# Designing a minibinder against the thioesterase PaaI

The target is the bacterial acyl-coenzyme A thioesterase PaaI: MDEKIKEAIIKKMESEPFPKKFGIKLIDVQKGYAKVAMTFTEDMGNMFGMVHGGALVALIDEAFEIASNSHGTIAVALNMNITYLATPPKGSRLTAEAKEFNKTKKTAAYDIRVTDGLNNLIATCQALVYRMDKPLPFLHLSP

The starting minibinder is: SRHLTLQEMLREGLAIGAEAPNEEVPDSLFHQHDDAMIAYMEGKLSQADAVATIDELARKVRAAR

Here is the predicted structure of the unmutated complex.
């Protein structure tokens, strides 16, 4: 992976307000790959006290966004299809891994998996982006 | 002009590629679609003008067949 692209993505995510609302942290980014994590906090419970599907979507979307933009060009989400498989205990560390499994000039497809700290599968997602042949707007930021 | 959602406008770029002769679309046409979509998403281009741009690009691809 180009180190300039990697550093720009890390810096951009660290400044973004949305991931901060969920305490989402970037663990790793490589070409076509991203790993992010958050803690299942009390305020992420649904009406049954289980992890809220919206919190899982936030974590999944962050992994997907970083992986799809890892090539240094703009990618825009076309869809996500999420399957909710289990709920972890409150306080669990939730990790989302996004892996590219197909890429063309104009599209790319991703498999995203959410696990807890015991490697239980919490949710899965298959997602698609539309790819543009335009650099990410924050790549030319200079020190 | 007709009304399209953001997703429908993005997917029109795929249709432009599928209608191109010899499975090649001139890079300038893809770049023009990308530019229009970025301008629309940034609020610098109206939905109607973005759709008109997409329709003109599709017409150019069909005319080149």
């Amino acid at each position: 992976m180009d180190e300039k692209i990697k550093e720009a993505i890390i810096k951009k995510m660290e400044s973004e307000p949305f991931p901060k609302k969920f305490g989402i942290k970037l663990i790793d980014v490589q070409k076509g790959y991203a790993k992010v994590a958050m803690t299942f906090t009390e305020d992420m419970g649904n009406m049954f006290g289980m992890v809220h599907g919206g919190a899982l979507v936030a974590l999944i979307d962050e992994a997907f966004e970083i992986a799809s933009n890892s090539h240094g060009t703009i990618a825009v989400a076309l869809n996500m299809n999420i399957t909710y498989l289990a709920t972890p205990p409150k306080g669990s560390r939730l990790t989302a891994e996004a892996k590219e499994f197909n890429k063309t000039k104009k599209t790319a497809a991703y498999d995203i998996r959410v696990t807890d700290g015991l490697n239980n599968l919490i949710a899965t997602c298959q997602a698609l982006v539309y790819r543009m042949d335009k650099p990410l707007p924050f790549l030319h930021l200079s020190p | 002009s007709r009304h399209l959602t953001l997703q429908e406008m993005l997917r029109e770029g795929l249709a432009i590629g599928a209608e191109a002769p010899n499975e090649e679309v001139p890079d300038s046409l893809f770049h023009q679609h990308d530019d229009a979509m970025i301008a629309y998403m940034e609020g610098k281009l109206s939905q109607a003008d973005a759709v008109a741009t997409i329709d003109e690009l599709a017409r150019k691809v069909r005319a080149a067949r």

Every structure and binding outcome described here comes from a predictive model, not from an experiment.

## 1. D to K at position 34

In the binder's second helix, D34 forms a salt bridge with target K106, rests against M132 and K134, and hydrogen-bonds to the backbone of D133. What happens when its charge is reversed?

The mutation is predicted to weaken binding, so the starting design remains the incumbent, the best so far. No reliable bound arrangement emerges, plausibly because the target's lysines repel the new one.

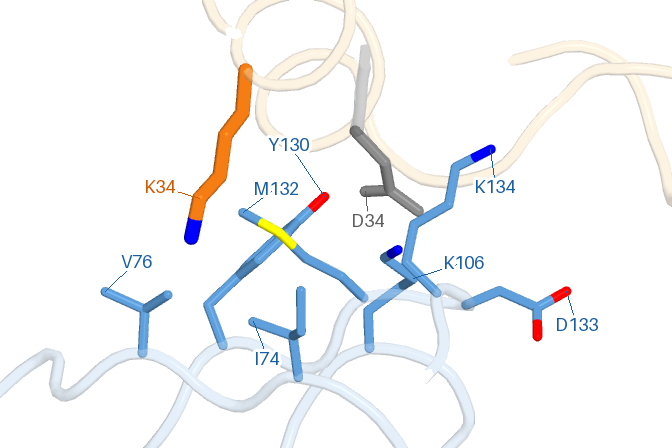
D to K at position 34 (old side chain gray, new orange), overlaid on the earlier pose, with target residues including K106, M132, D133 and K134 in blue. The close-ups each come from a single predicted structure, whose polar contacts are dashed; the text follows the consensus of the predictions, so the two can differ.

## 2. H to F at position 33

Binder H33 lies against target Y130 and hydrogen-bonds to it. How does a ring without polar atoms fare here?

Phenylalanine is predicted to improve binding, and this variant becomes the incumbent. F33 still meets Y130, which now hydrogen-bonds to binder D34. That arrangement may outweigh the loss of binder Q7's hydrogen bond to the target's L78 backbone and of binder F30's contact with target K105.

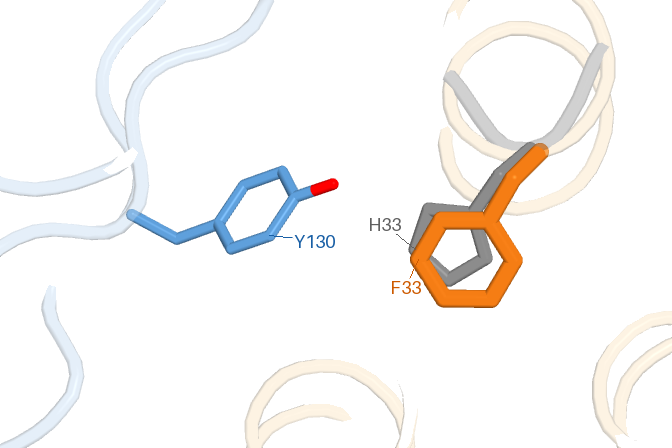
H to F at position 33, beside target Y130.

## 3. L to V at position 14

On the binder's first helix, L14 nestles against target K106, T107 and Y130. Can a smaller hydrophobic residue do the same job?

Valine is predicted to diminish binding, and the incumbent stays. V14 touches T107 and Y130 but not K106, suggesting that leucine's extra reach matters.

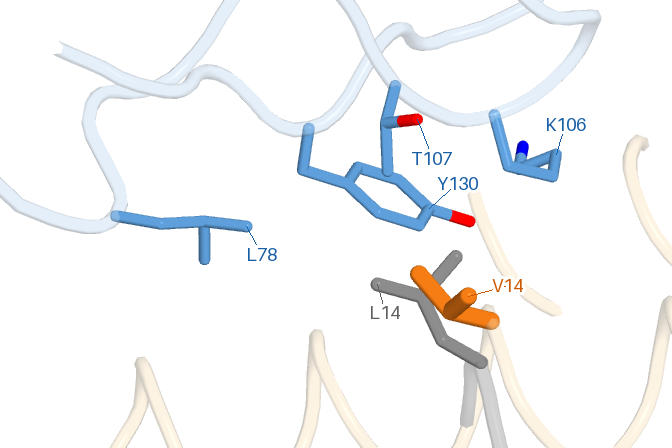
L to V at position 14, with target L78, K106, T107 and Y130.

## 4. L to D at position 14

Binder L14's partners include a positive residue, target K106, alongside T107 and Y130. What does a negative charge do here?

It is predicted to impair binding severely, so leucine is kept. The variant has no dependable placement on the target. Leucine probably covers nonpolar surface, including the lysine's carbon chain, where a short, charged group is costly to bury.

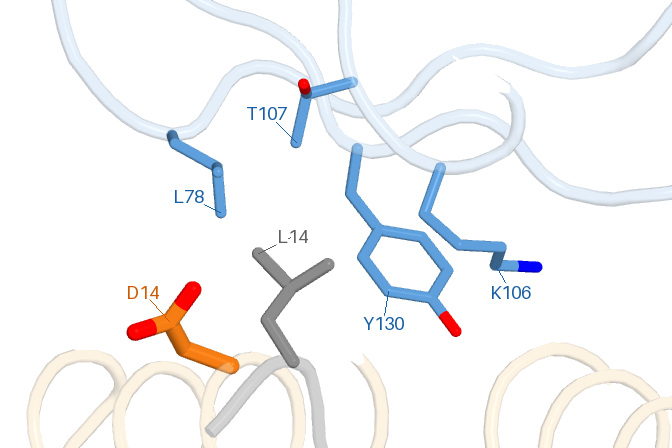
L to D at position 14, overlaid on the earlier pose, with target L78, K106, T107 and Y130.

## 5. L to E at position 10, F to M at position 30, I to V at position 38

Binder L10 sits on target V76, L78 and Y130. Binder F30 grazes target K106 and Y130, while binder I38 leans on target M132 and K134. What follows from changing all three?

Together the mutations are predicted to weaken binding greatly, and none is kept. The model cannot place this variant with confidence. Glutamate on a hydrophobic patch is a reasonable suspect, but its effect cannot be separated from the others.

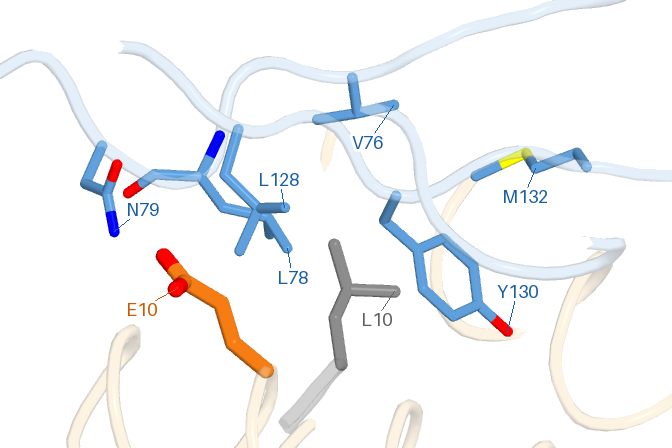
L to E at position 10, with target residues including V76, L78 and Y130.

## 6. F to D at position 30

Binder F30 makes only glancing contact with target K106 and Y130. Is an acid a better neighbor for that lysine?

Aspartate is predicted to diminish binding sharply, leaving the incumbent in place. No convincing complex forms, which the light contacts of F30 do not explain. The ring may shelter the interface or support the binder's own fold.

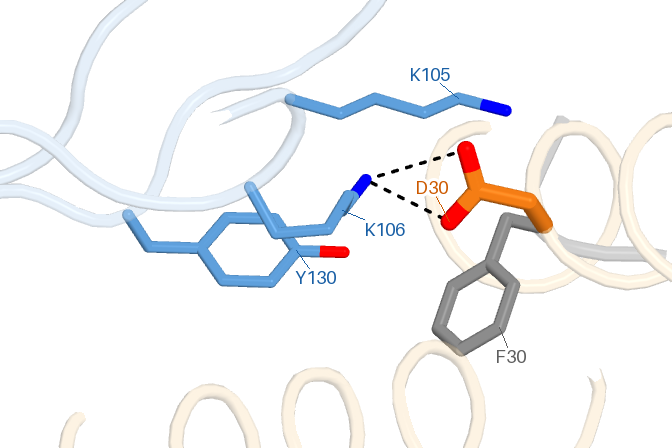
F to D at position 30, with target K105, K106 and Y130.

## 7. L to V at position 6, D to I at position 34, I to Y at position 38

Binder L6 brushes target V76, and binder I38 rests on target M132 and K134. Binder D34 pairs with target K106, hydrogen-bonds to Y130 and the D133 backbone, and lies against Y130 and M132. How does the interface respond to replacing them?

This combination is predicted to impair binding heavily and is set aside. Its bound position is uncertain. Isoleucine cannot make aspartate's polar bonds and tyrosine may fit poorly, though no single mutation can be blamed.

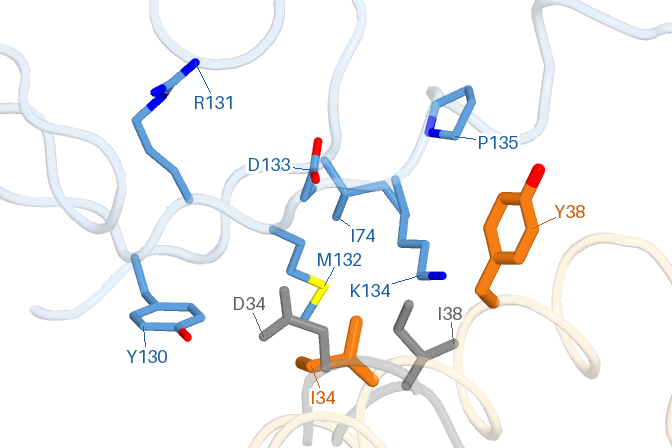
D to I at position 34 and I to Y at position 38, with target residues including I74, Y130, M132 and K134.

## 8. H to D at position 31

In the incumbent, H31 on the second helix hydrogen-bonds to target K134. What comes of putting an acid there?

The change is predicted to strengthen binding and is carried forward. Yet D31 only skims K134, and binder F33 loses its contact with target Y130. The contacts do not account for the gain, which may reflect longer-range attraction to the target's lysines.

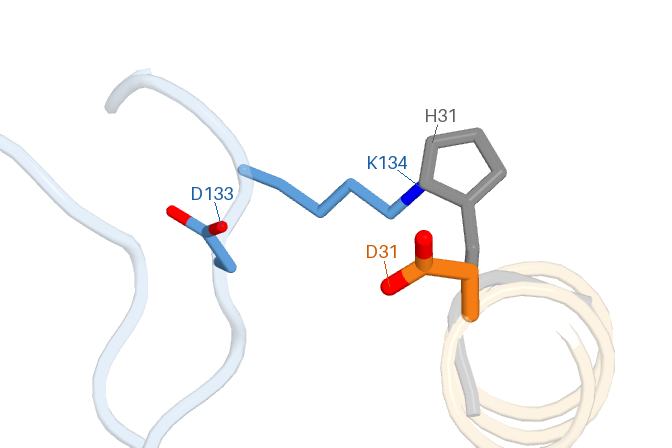
H to D at position 31, with target D133 and K134.

## 9. F to Y at position 30

Binder F30 now just brushes target K106. Does adding a hydroxyl to its ring matter?

Predicted binding is essentially unchanged, so the incumbent keeps phenylalanine. Y30 settles against K106, binder D31 gains a salt bridge to target K134, and binder F33 returns to target Y130, all without clear benefit. Set beside the aspartate result, this suggests that position 30 suits an aromatic ring.

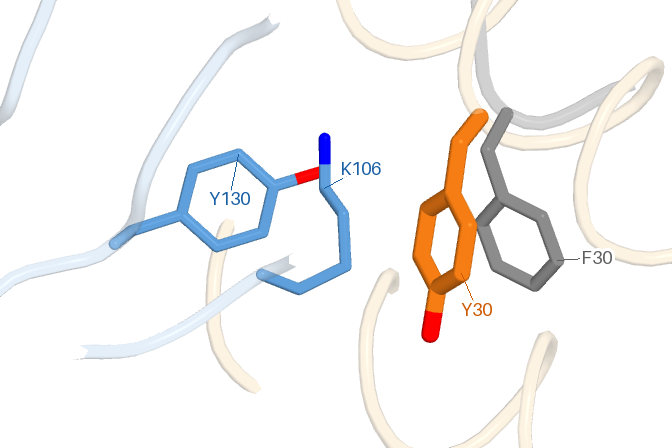
F to Y at position 30, with target K106 and Y130.

## 10. Q to V at position 7, L to M at position 10, I to Y at position 38

Binder Q7 hydrogen-bonds to the target's A77 backbone and touches L78. Binder L10 covers target V76, L78 and Y130, and binder I38 meets target I74, M132 and K134. What does reshaping these side chains do?

The variant is predicted to weaken binding markedly and is dropped. V7 keeps L78 without the hydrogen bond, M10 adds M132, and Y38 loses M132. Binder L14 leaves target K106, and binder D31 approaches the like-charged target D133. These costs may outweigh the renewed contacts of binder F33 with target Y130 and binder D34 with the D133 backbone.

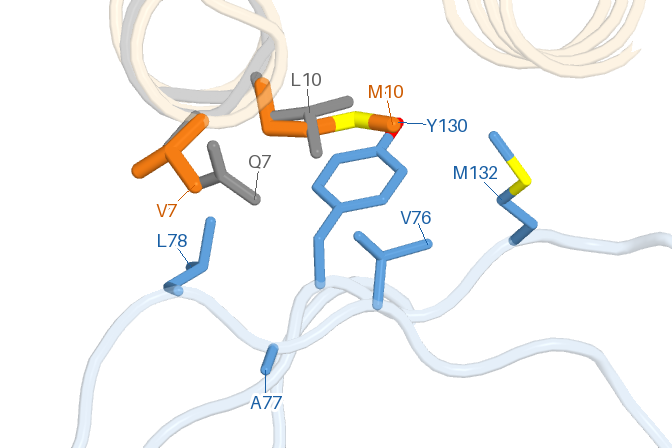
L to M at position 10 and Q to V at position 7, with target V76, A77, L78, Y130 and M132.

## 11. S to G at position 1

Binder S1 sits in a terminal loop with no lasting target contact. Does removing its side chain register?

The mutation is predicted to leave binding about the same and is not adopted. Glycine also stays clear of the target, which probably explains the indifference.

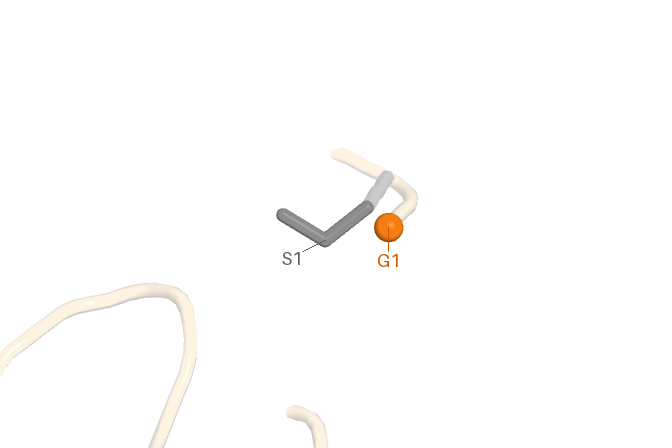
S to G at position 1, with no target residue close enough to show.

## 12. S to A at position 28

Binder S28 lies in the second helix and does not consistently touch the target. What does helix-favoring alanine bring?

Modelled binding hardly moves, and the incumbent stands. A28 finds no steady partner either, and any helix stabilization seems too small to matter.

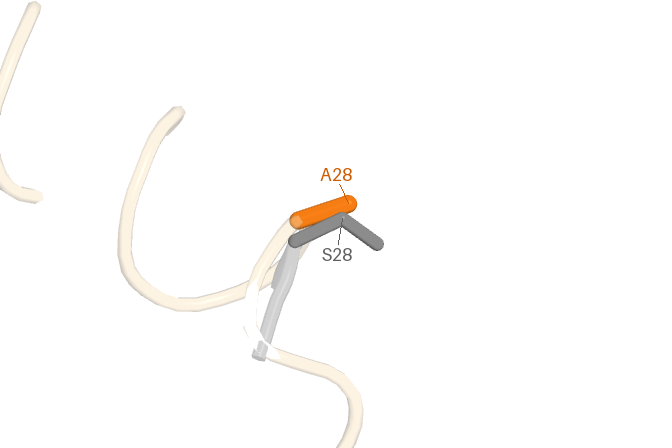
S to A at position 28, with no target residue within drawing range.

## 13. D to M at position 34

Binder D34 holds a salt bridge to target K106, hydrogen-bonds to Y130, and presses against Y130 and M132. Can a flexible nonpolar chain stand in?

Methionine is predicted to diminish binding drastically, so aspartate stays. No trustworthy docking results. Together with the lysine and isoleucine variants, this suggests that the site depends on aspartate's charge and hydrogen bonding.

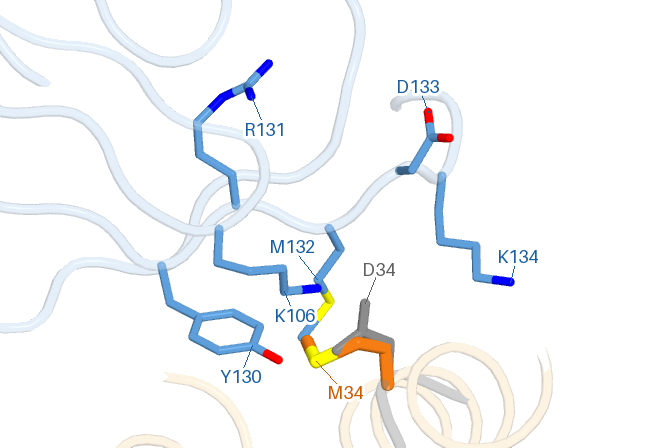
D to M at position 34, overlaid on the earlier pose, with target residues including K106, Y130 and M132.

## 14. R to K at position 11, D to F at position 27, D to N at position 31

Binder R11 lies on target L78, binder D27 forms a salt bridge with target K105, and binder D31 grazes target K134. How does this less acidic variant compare?

It is predicted to impair binding and is not retained. K11 still meets L78, F27 touches K105 without a salt bridge, and N31 skims target D133 and K134. Although binder F33 regains target Y130, the lost negative charge may matter more. The individual effects remain unresolved.

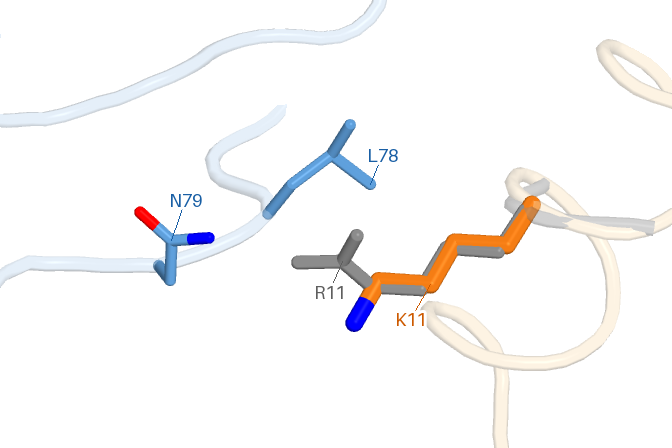
R to K at position 11, with target L78 and N79.

## 15. P to E at position 26, S to E at position 28, A to E at position 48

Binder P26 and S28 in the second helix, and A48 in the third, make no sustained target contact. What effect do glutamates have there?

As a group they are predicted to boost binding substantially, giving a new incumbent. None engages the target steadily, but binder F30 settles on target K106, binder D31 forms a salt bridge with target K134, and binder F33 meets target Y130. Greater negative charge or a subtly altered helix could be responsible, and no one mutation can take the credit.

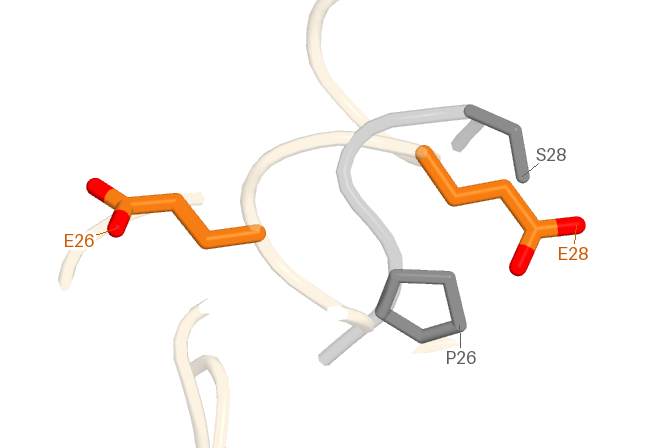
P to E at position 26 and S to E at position 28, with the old binder overlaid on the new pose and no target residue near enough to draw.

## 16. L to A at position 10, L to M at position 14, D to V at position 31

Binder L10 covers target V76, L78 and Y130, binder L14 meets target K106, T107 and Y130, and binder D31 pairs with target K134. How do these nonpolar replacements fare?

They are predicted to weaken binding greatly, and the incumbent holds. A10 reaches only Y130, M14 shifts to L78 and Y130, and V31 has no stable partner. Binder Q7 loses target A77 and L78, and binder M41 loses target V76. New contacts from binder L6 to V76 and binder M37 to target M132 apparently cannot compensate.

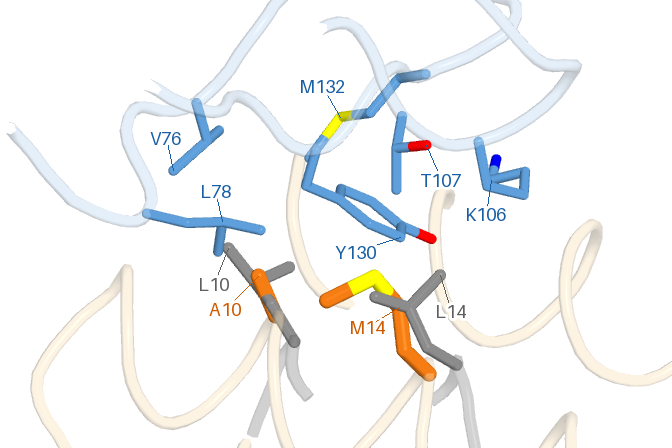
L to M at position 14 and L to A at position 10, with target residues including V76, L78, K106 and Y130.

## What PaaI wants from a binder

The best design overall is: SRHLTLQEMLREGLAIGAEAPNEEVEDELFDQFDDAMIAYMEGKLSQEDAVATIDELARKVRAAR

It carries H to F at position 33, H to D at position 31, and glutamates at positions 26, 28 and 48. Together these are predicted to strengthen binding greatly over the start, in a confidently modelled interface.

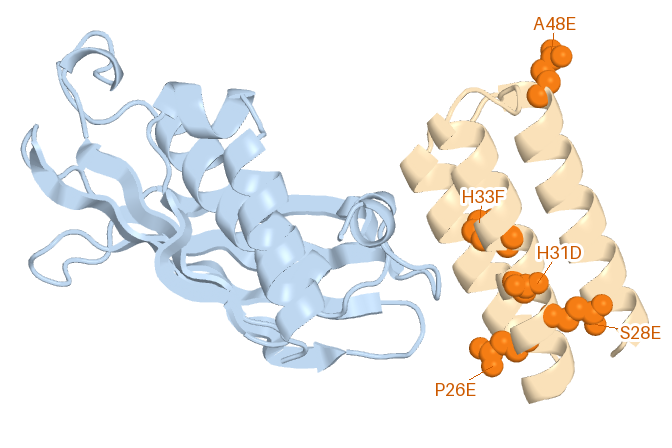
The final complex, with the target pale blue, the binder pale orange and side chains that differ from the start as orange spheres.

The predictions favor hydrophobic cover for the target's strand residues V76, L78, T107 and Y130, supplied by leucines at binder positions 10 and 14 and phenylalanine at 33. Binder Q7 and R11 lie against target L78, with Q7 also bonding to the A77 backbone, while binder I38 and M41 extend the cover to target M132. Position 30 suits an aromatic ring beside target K106.

For the target's loop lysines, the predictions favor acids. Binder D34 is central, linking target K106 and Y130, while binder D27 pairs with target K105, and binder D31 and D35 with target K134. Extra glutamates outside the contact surface are favored as a group. The predictions argue against replacing D34 with a positive or nonpolar residue, shortening the interface leucines, or putting acids at hydrophobic positions such as 14 and 30, even with a target lysine nearby.